The binder covers a largely hydrophobic surface of strands and bordering loops on a proteasome assembly chaperone family protein from a Candidatus Bathyarchaeota archaeon. All structures and changes in binding described here are computed, and none has been checked by experiment.

The target sequence, which may be one domain of the protein: MSLKFSEKTVTIEEKTLHGSICELENAVLAFFWVGEKPKLGGLSVTLPDRSSSQLLGDRGEMLSRMIGERIASGFDKIALVSTNLPMGFEGKPVLGLLNELLNDGKE

The starting design, a 71-residue minibinder: HRKLTKDEIFKLELIEFAKLAEKVVQEPTEENRKELEDFIERVEKGETEASKLYDGELIAEVLRFLFELMQ

Modelled complex:
Amino acid sequence: MSLKFSEKTVTIEEKTLHGSICELENAVLAFFWVGEKPKLGGLSVTLPDRSSSQLLGDRGEMLSRMIGERIASGFDKIALVSTNLPMGFEGKPVLGLLNELLNDGKE
Amino acid sequence: HRKLTKDEIFKLELIEFAKLAEKVVQEPTEENRKELEDFIERVEKGETEASKLYDGELIAEVLRFLFELMQ
């Protein structure tokens, strides 16, 4: 059994932001990172009732929580979210990429 | 004794995973690695509270994937 991710990228000021999402029967996994190699940054869990906890790391906590609340509410499932972004990286492009991932075929 | 929801049970097991995995990353001793692997194996075999409620093999696959990305 293997995890299957939907992936999208966007280039911003010569940095490549990656986003990936995997819907499971009982959870949704979402990862956002800058650079070529995926690596965990912070890791948060958000429940459908919007209860949220940071499981790993402490950087990017607000953005990770915002993404998690969007996913958990939209899918009615636990959301596991990791963001691994450079210091000062704008959150808006990450939210935009999330919208693209969630609206598969919108464009 | 308040009963935990299935989502709260899953979250508690993710918290336990995170503690064990961070311990391996910080101190990669044989003992710490065995603790983490024993936990993941119990999940995979359906022997934890969350894996009794959800597919334990799938949960274990997720946990192993997360640990790979932590290193």

The binder's helix 1 lies against target residues including V45, L47, L55 and L56, while helix 4 covers the target's L3, F5, F31 and L40. Each step makes replacements in the template, meaning the best design so far.

Problem: What does D55I+F65W+L69H do, changing a loop and helix 4?

Solution: Predicted affinity falls sharply, and the starting design remains the template. D55 has no steady target contact, but F65 rests on the target's L3, F5 and F31, and L69 on its F31, P38 and L40. The variant cannot be placed reliably. Bulky tryptophan or polar histidine may fit this patch poorly, though the effects cannot be separated.

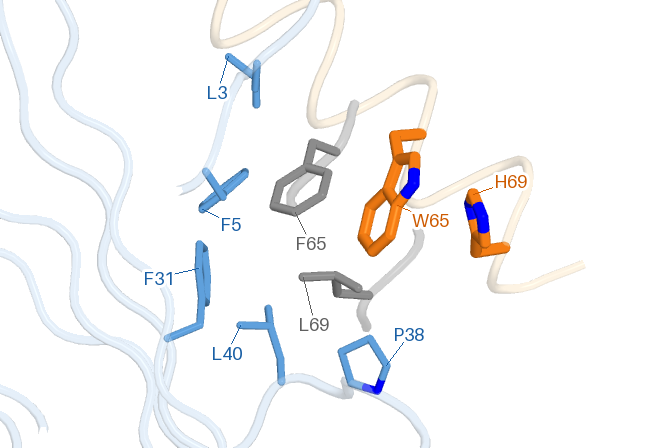
F65W and L69H, laid onto the template's pose near target L3, F5, F31, P38 and L40, with old side chains gray, new ones orange and target residues blue. The close-ups each come from a single predicted structure, whose polar contacts are dashed; the text goes by what most predictions agree on, which may be fewer bonds.

Problem: How does the conservative pair E8D+L66I fare?

Solution: It underperforms in silico and is dropped. Position 8 on helix 1 only grazes the target's L47 with either acid. On helix 4, L66 reaches target F31 and L43, whereas I66 keeps only L43. Isoleucine branches close to the backbone, which may keep it from bridging the two.

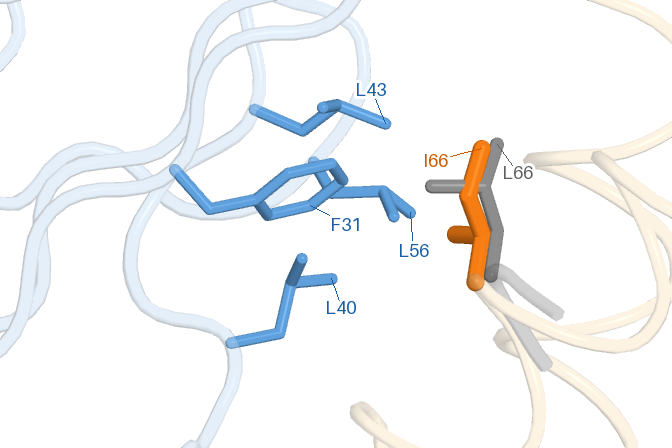
L66I beside target F31, L40, L43 and L56.

Problem: What follows from F10H+L58F, on helices 1 and 4?

Solution: The pair is strongly disfavored by the calculation, so the template stands. F10 normally lies on the target's I78 and L58 on its L24. No dependable model of the new complex emerges. Histidine may be a poor partner for the nonpolar I78, or phenylalanine may be too bulky at 58.

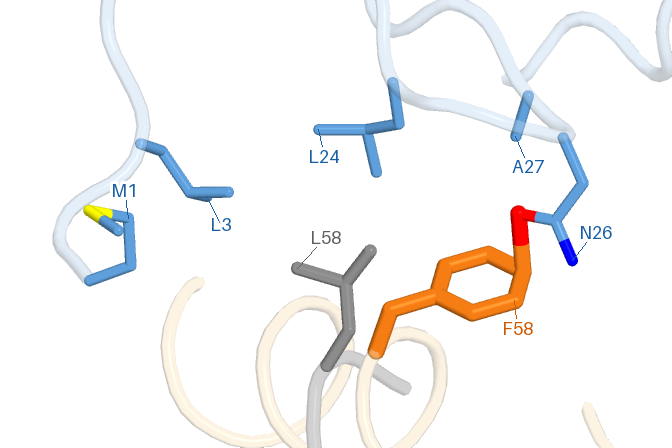
L58F near target M1, L3, L24, N26 and A27.

Problem: What is the effect of D7E+L58Q?

Solution: Predicted affinity rises, and this variant becomes the template. E7 keeps the contacts of D7 with target L47 and P48, Q58 still meets target L24, and the binder's L14 gains target L55. Glutamine might pack with its carbon stem while offering a polar tip to water, but the nearly unchanged contacts do not show which replacement matters.

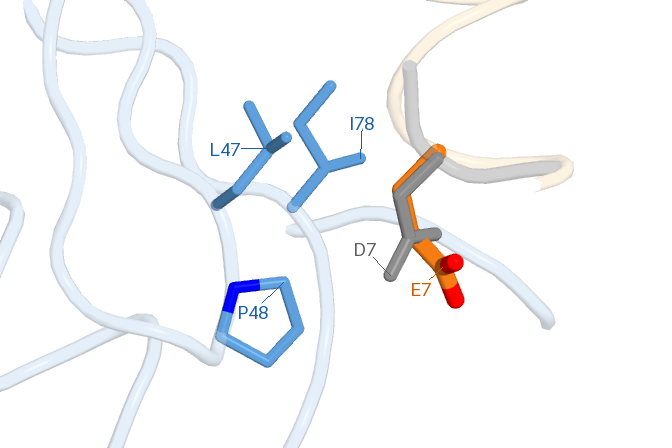
D7E with target L47, P48 and I78.

Problem: Does E61D+F65M, both on helix 4, make a difference?

Solution: It is predicted to be harmless but no help, and is not kept. E61 touches the target's M1, S2 and L3 and hydrogen-bonds to the backbone of the latter two; the shorter D61 merely touches L3. M65 preserves the phenylalanine's contacts with target L3, F5 and F31, suggesting that an aromatic ring is optional here.

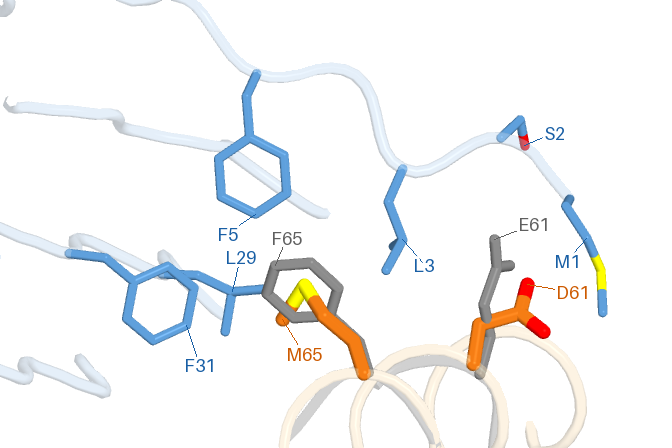
E61D and F65M against target M1, S2, L3, F5 and F31.

Problem: How does Y54T+E61L compare with the template?

Solution: The variant is expected to be a weaker binder and is set aside. In the binder's loop, Y54 leans on target N26, a contact the smaller threonine loses. L61 still touches target M1 and L3, but its side chain cannot form the glutamate's hydrogen bonds. Contacts also shift along helix 1, where E7 loses target L47 and F10 gains target A27, so the cost may be spread out.

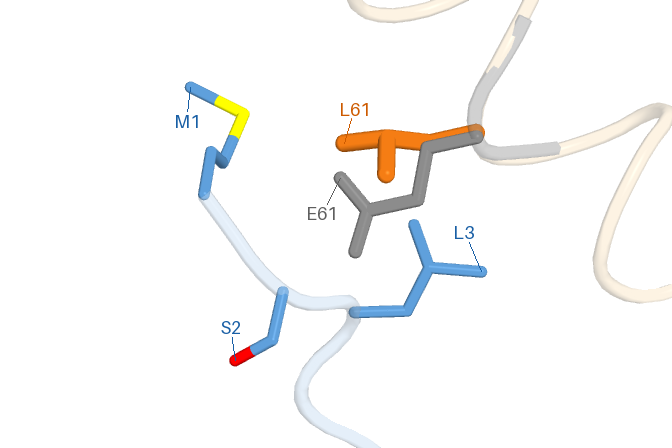
E61L beside target M1, S2 and L3.

Problem: What does F65H do on its own?

Solution: It is predicted to be helpful and joins the template. Histidine meets the same target residues as phenylalanine, L3, F5 and F31, and the binder's V62 picks up target L3. The gain belongs to this replacement, though the contacts say little about why. A smaller, more polar ring may let helix 4 settle more comfortably.

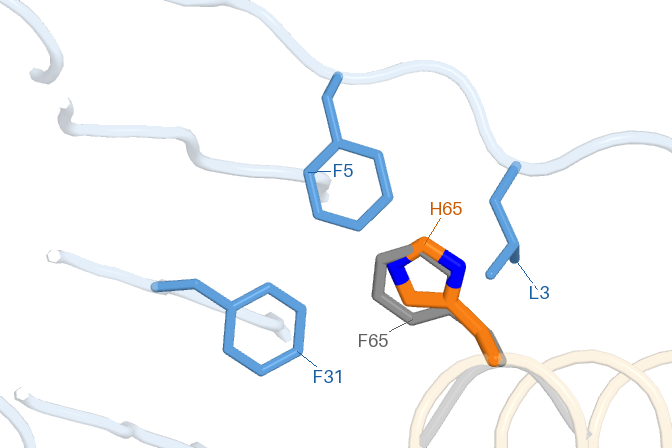
F65H against target L3, F5 and F31.

Problem: Where does K11M+I15L+E61T lead?

Solution: Predicted affinity falls steeply, and the template is retained. M11 keeps the lysine's packing on target V45 and L47 but loses its hydrogen bond to target S53. T61 likewise touches target L3 without bonding to its backbone. L15 sits more firmly on target L55 than I15 does, while the binder's A18 loses that contact. The missing hydrogen bonds are a plausible cause.

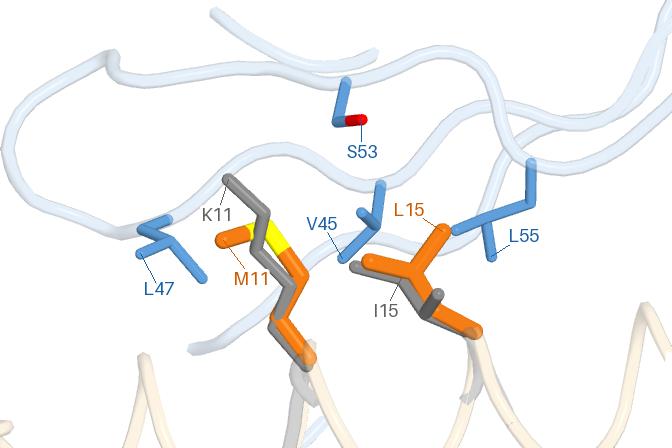
K11M and I15L with target V45, L47, S53 and L55.

Problem: What happens with Q58S+L69F, at opposite ends of helix 4?

Solution: The pair is predicted to be very harmful and is discarded. Q58 covers target L24, and L69 nestles among target F31, P38 and L40, with a backbone-to-backbone hydrogen bond to L40. The variant's placement is uncertain. Serine may be too short to cover L24, or the phenylalanine ring too large for the leucine's niche.

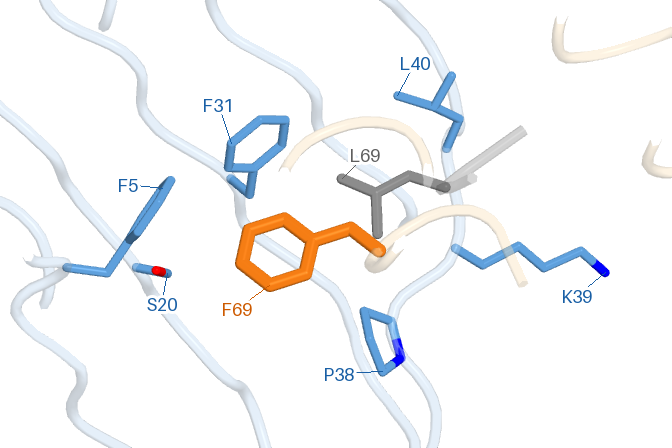
L69F near target F5, F31, P38, K39 and L40.

Problem: How does the design respond to A18L+L69E?

Solution: It underperforms badly in silico, and neither replacement is kept. In the template, the small A18 on helix 1 fits against target L55 and L56, where leucine could be crowded. Glutamate at 69 would bring a charge among the target's nonpolar F31, P38 and L40. Both explanations are inferences, since the variant has no trustworthy bound model.

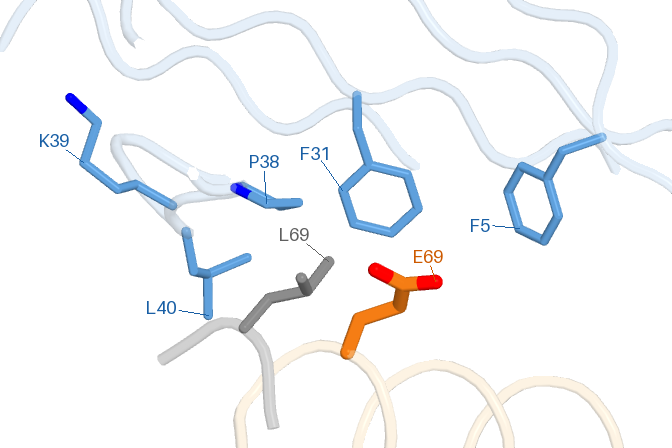
L69E near target F5, F31, P38, K39 and L40.

Problem: What about L14M+E22D+L69I, which preserves each residue's chemical class?

Solution: The calculation heavily disfavors it, leaving the template in place. Beforehand, L14 contacts target L55 and L80, E22 lies along target L56, and L69 occupies its niche by target F31. The new contacts cannot be read with confidence. Shape and length appear to matter at one or more of these positions, even when polarity is conserved.

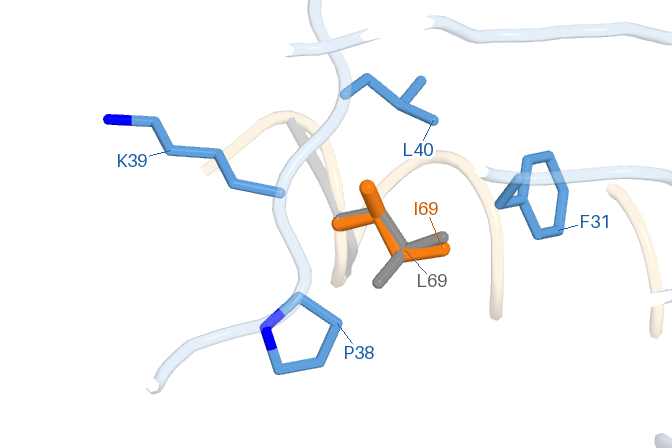
L69I, laid onto the template's pose, with target F31, P38, K39 and L40.

Problem: What comes of adding hydrophobic side chains through A18L+E22F+Q58I?

Solution: A much weaker binder is expected, and the variant is dropped. A18 and E22 share the target's L56 from neighboring helical turns, while Q58 meets its L24. No convincing bound arrangement is found. Enlarging both 18 and 22 might push helix 1 off the target, although I58 could also contribute.

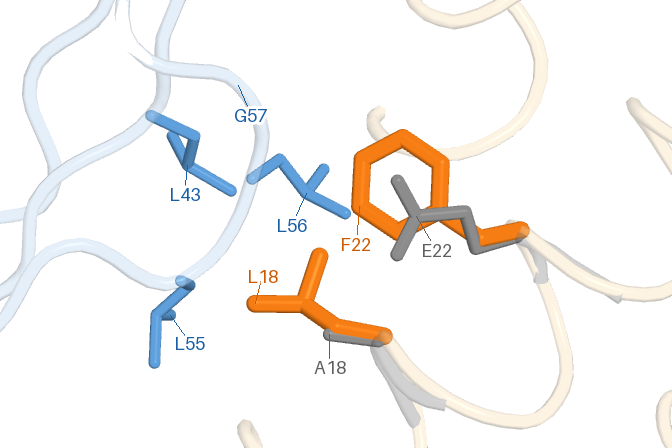
A18L and E22F, laid onto the template's pose, by target L43, L55, L56 and G57.

Problem: What does L66M alone change?

Solution: Predicted affinity holds about level, so the template keeps leucine. Methionine retains target F31, L40 and L43 and extends to L80. Elsewhere, the binder's E7 gains target I78 and H65 loses target F31. The flexible chain seems to fit, with gains and losses perhaps cancelling.

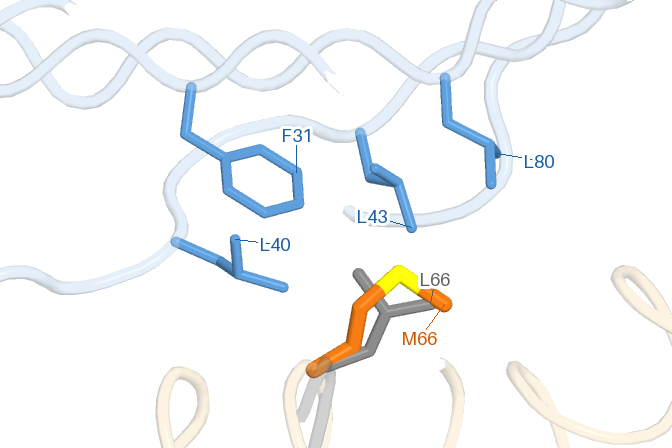
L66M among target F31, L40, L43 and L80.

Problem: How does K6Y+E8F+E61T turn out?

Solution: It roughly matches the template in silico and is not adopted. On helix 1, Y6 and F8 turn glancing contacts with target N26 and L47, respectively, into real packing. T61 loses the hydrogen bond to the backbone of target L3, while Y54 gains one to target E25. E61T is thus tolerable in this company, which hints that K11M or I15L contributes to the earlier drop.

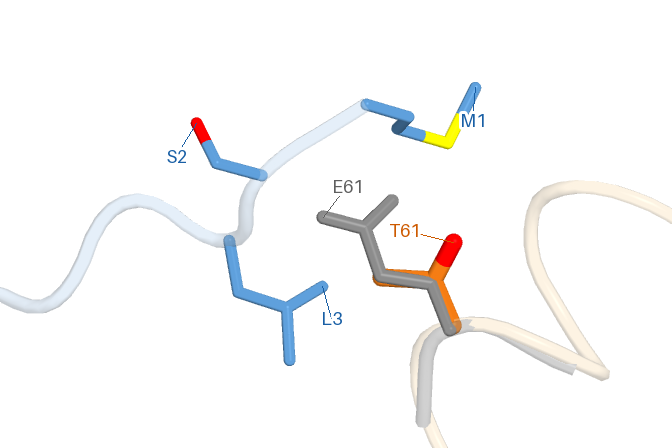
E61T beside target M1, S2 and L3.

Problem: What results from E7D+F17W+L66M?

Solution: The combination outperforms the template in silico and takes its place. F17 on helix 1 has no steady target contact, but the larger W17 reaches target L43 and L56. M66 trades target L40 for L80, and the restored D7 keeps target L47 but not P48. The binder's A18, H65 and M70 lose target L56, F31 and L40, respectively. Since L66M alone is predicted to be neutral, tryptophan filling unused space is an appealing explanation, but no variant isolates it.

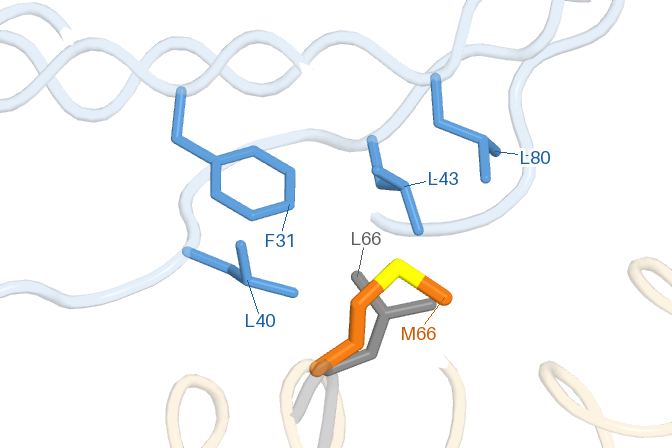
L66M with target F31, L40, L43 and L80.

Problem: Does Y54F+H65V shift the prediction?

Solution: The calculation has no real preference, and the template stays. F54 rests on target N26 as tyrosine does, so the hydroxyl appears dispensable. V65 keeps target L3 but gives up the histidine's contact with target F5, apparently at little cost.

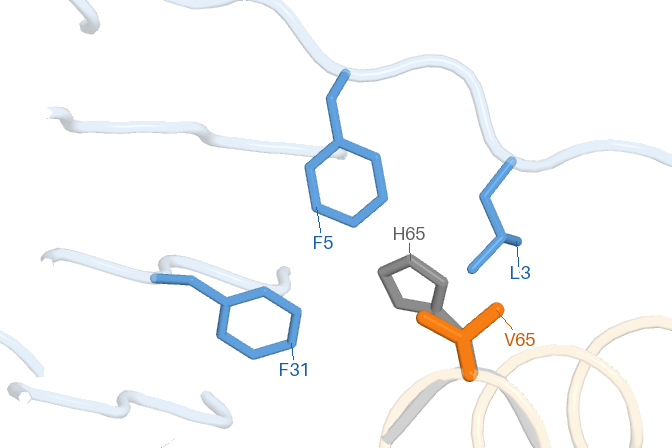
H65V near target L3, F5 and F31.

Problem: What is the outcome of I15V+E57K?

Solution: Predicted affinity is essentially unchanged, and the pair is not carried forward. I15 packs against target L55, which the shorter valine only brushes. Position 57 on helix 4 makes no lasting target contact with either charge, which probably explains why the reversal is tolerated.

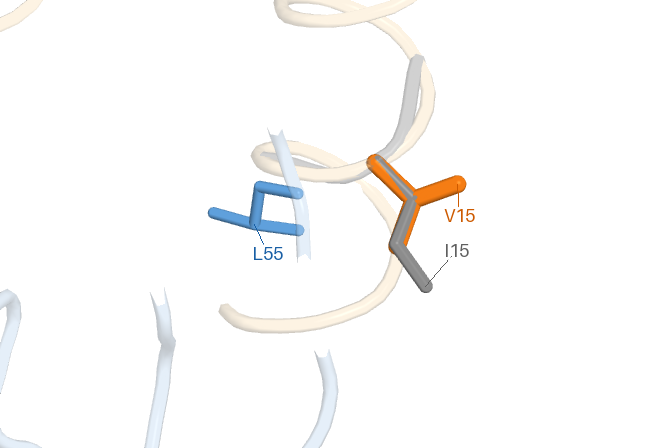
I15V beside target L55.

The best design overall carries F17W+L58Q+F65H+L66M and is expected to be a far stronger binder than the start: HRKLTKDEIFKLELIEWAKLAEKVVQEPTEENRKELEDFIERVEKGETEASKLYDGEQIAEVLRHMFELMQ

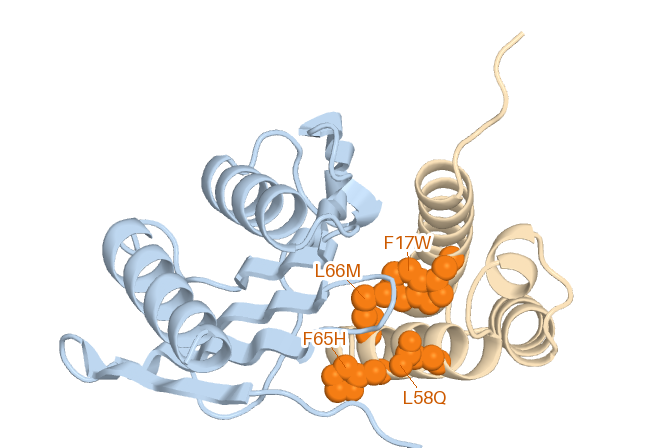
The final complex, with the target pale blue, the binder pale orange and the side chains that differ from the start as orange spheres.

The predictions favor a binder that covers this target's hydrophobic strands with closely fitted side chains from two helices. On helix 1, that means F10 on target I78, L14 on target L80, a large W17 reaching target L43 and L56, and a small A18 by target L55. K11 supplies both a nonpolar stem and a hydrogen bond to target S53. On helix 4, leucine or methionine at 66 spans target F31 and L43, and leucine at 69 fits among target F31, P38 and L40. Every variant replacing L69 is strongly disfavored, although each also carries other replacements.

Elsewhere the predictions allow more polarity and variety. Histidine is favored over phenylalanine at 65, where methionine and valine also appear tolerable. Glutamine suits 58, an aromatic ring at 54 keeps contact with target N26, and glutamate at 61 bonds to the target's N-terminal backbone, though some variants do as well without it. On the evidence of combined replacements, the predictions argue against disturbing L69, adding bulk at 18 and 22, putting a polar ring at 10 or isoleucine at 66, and giving up the hydrogen bond at 11.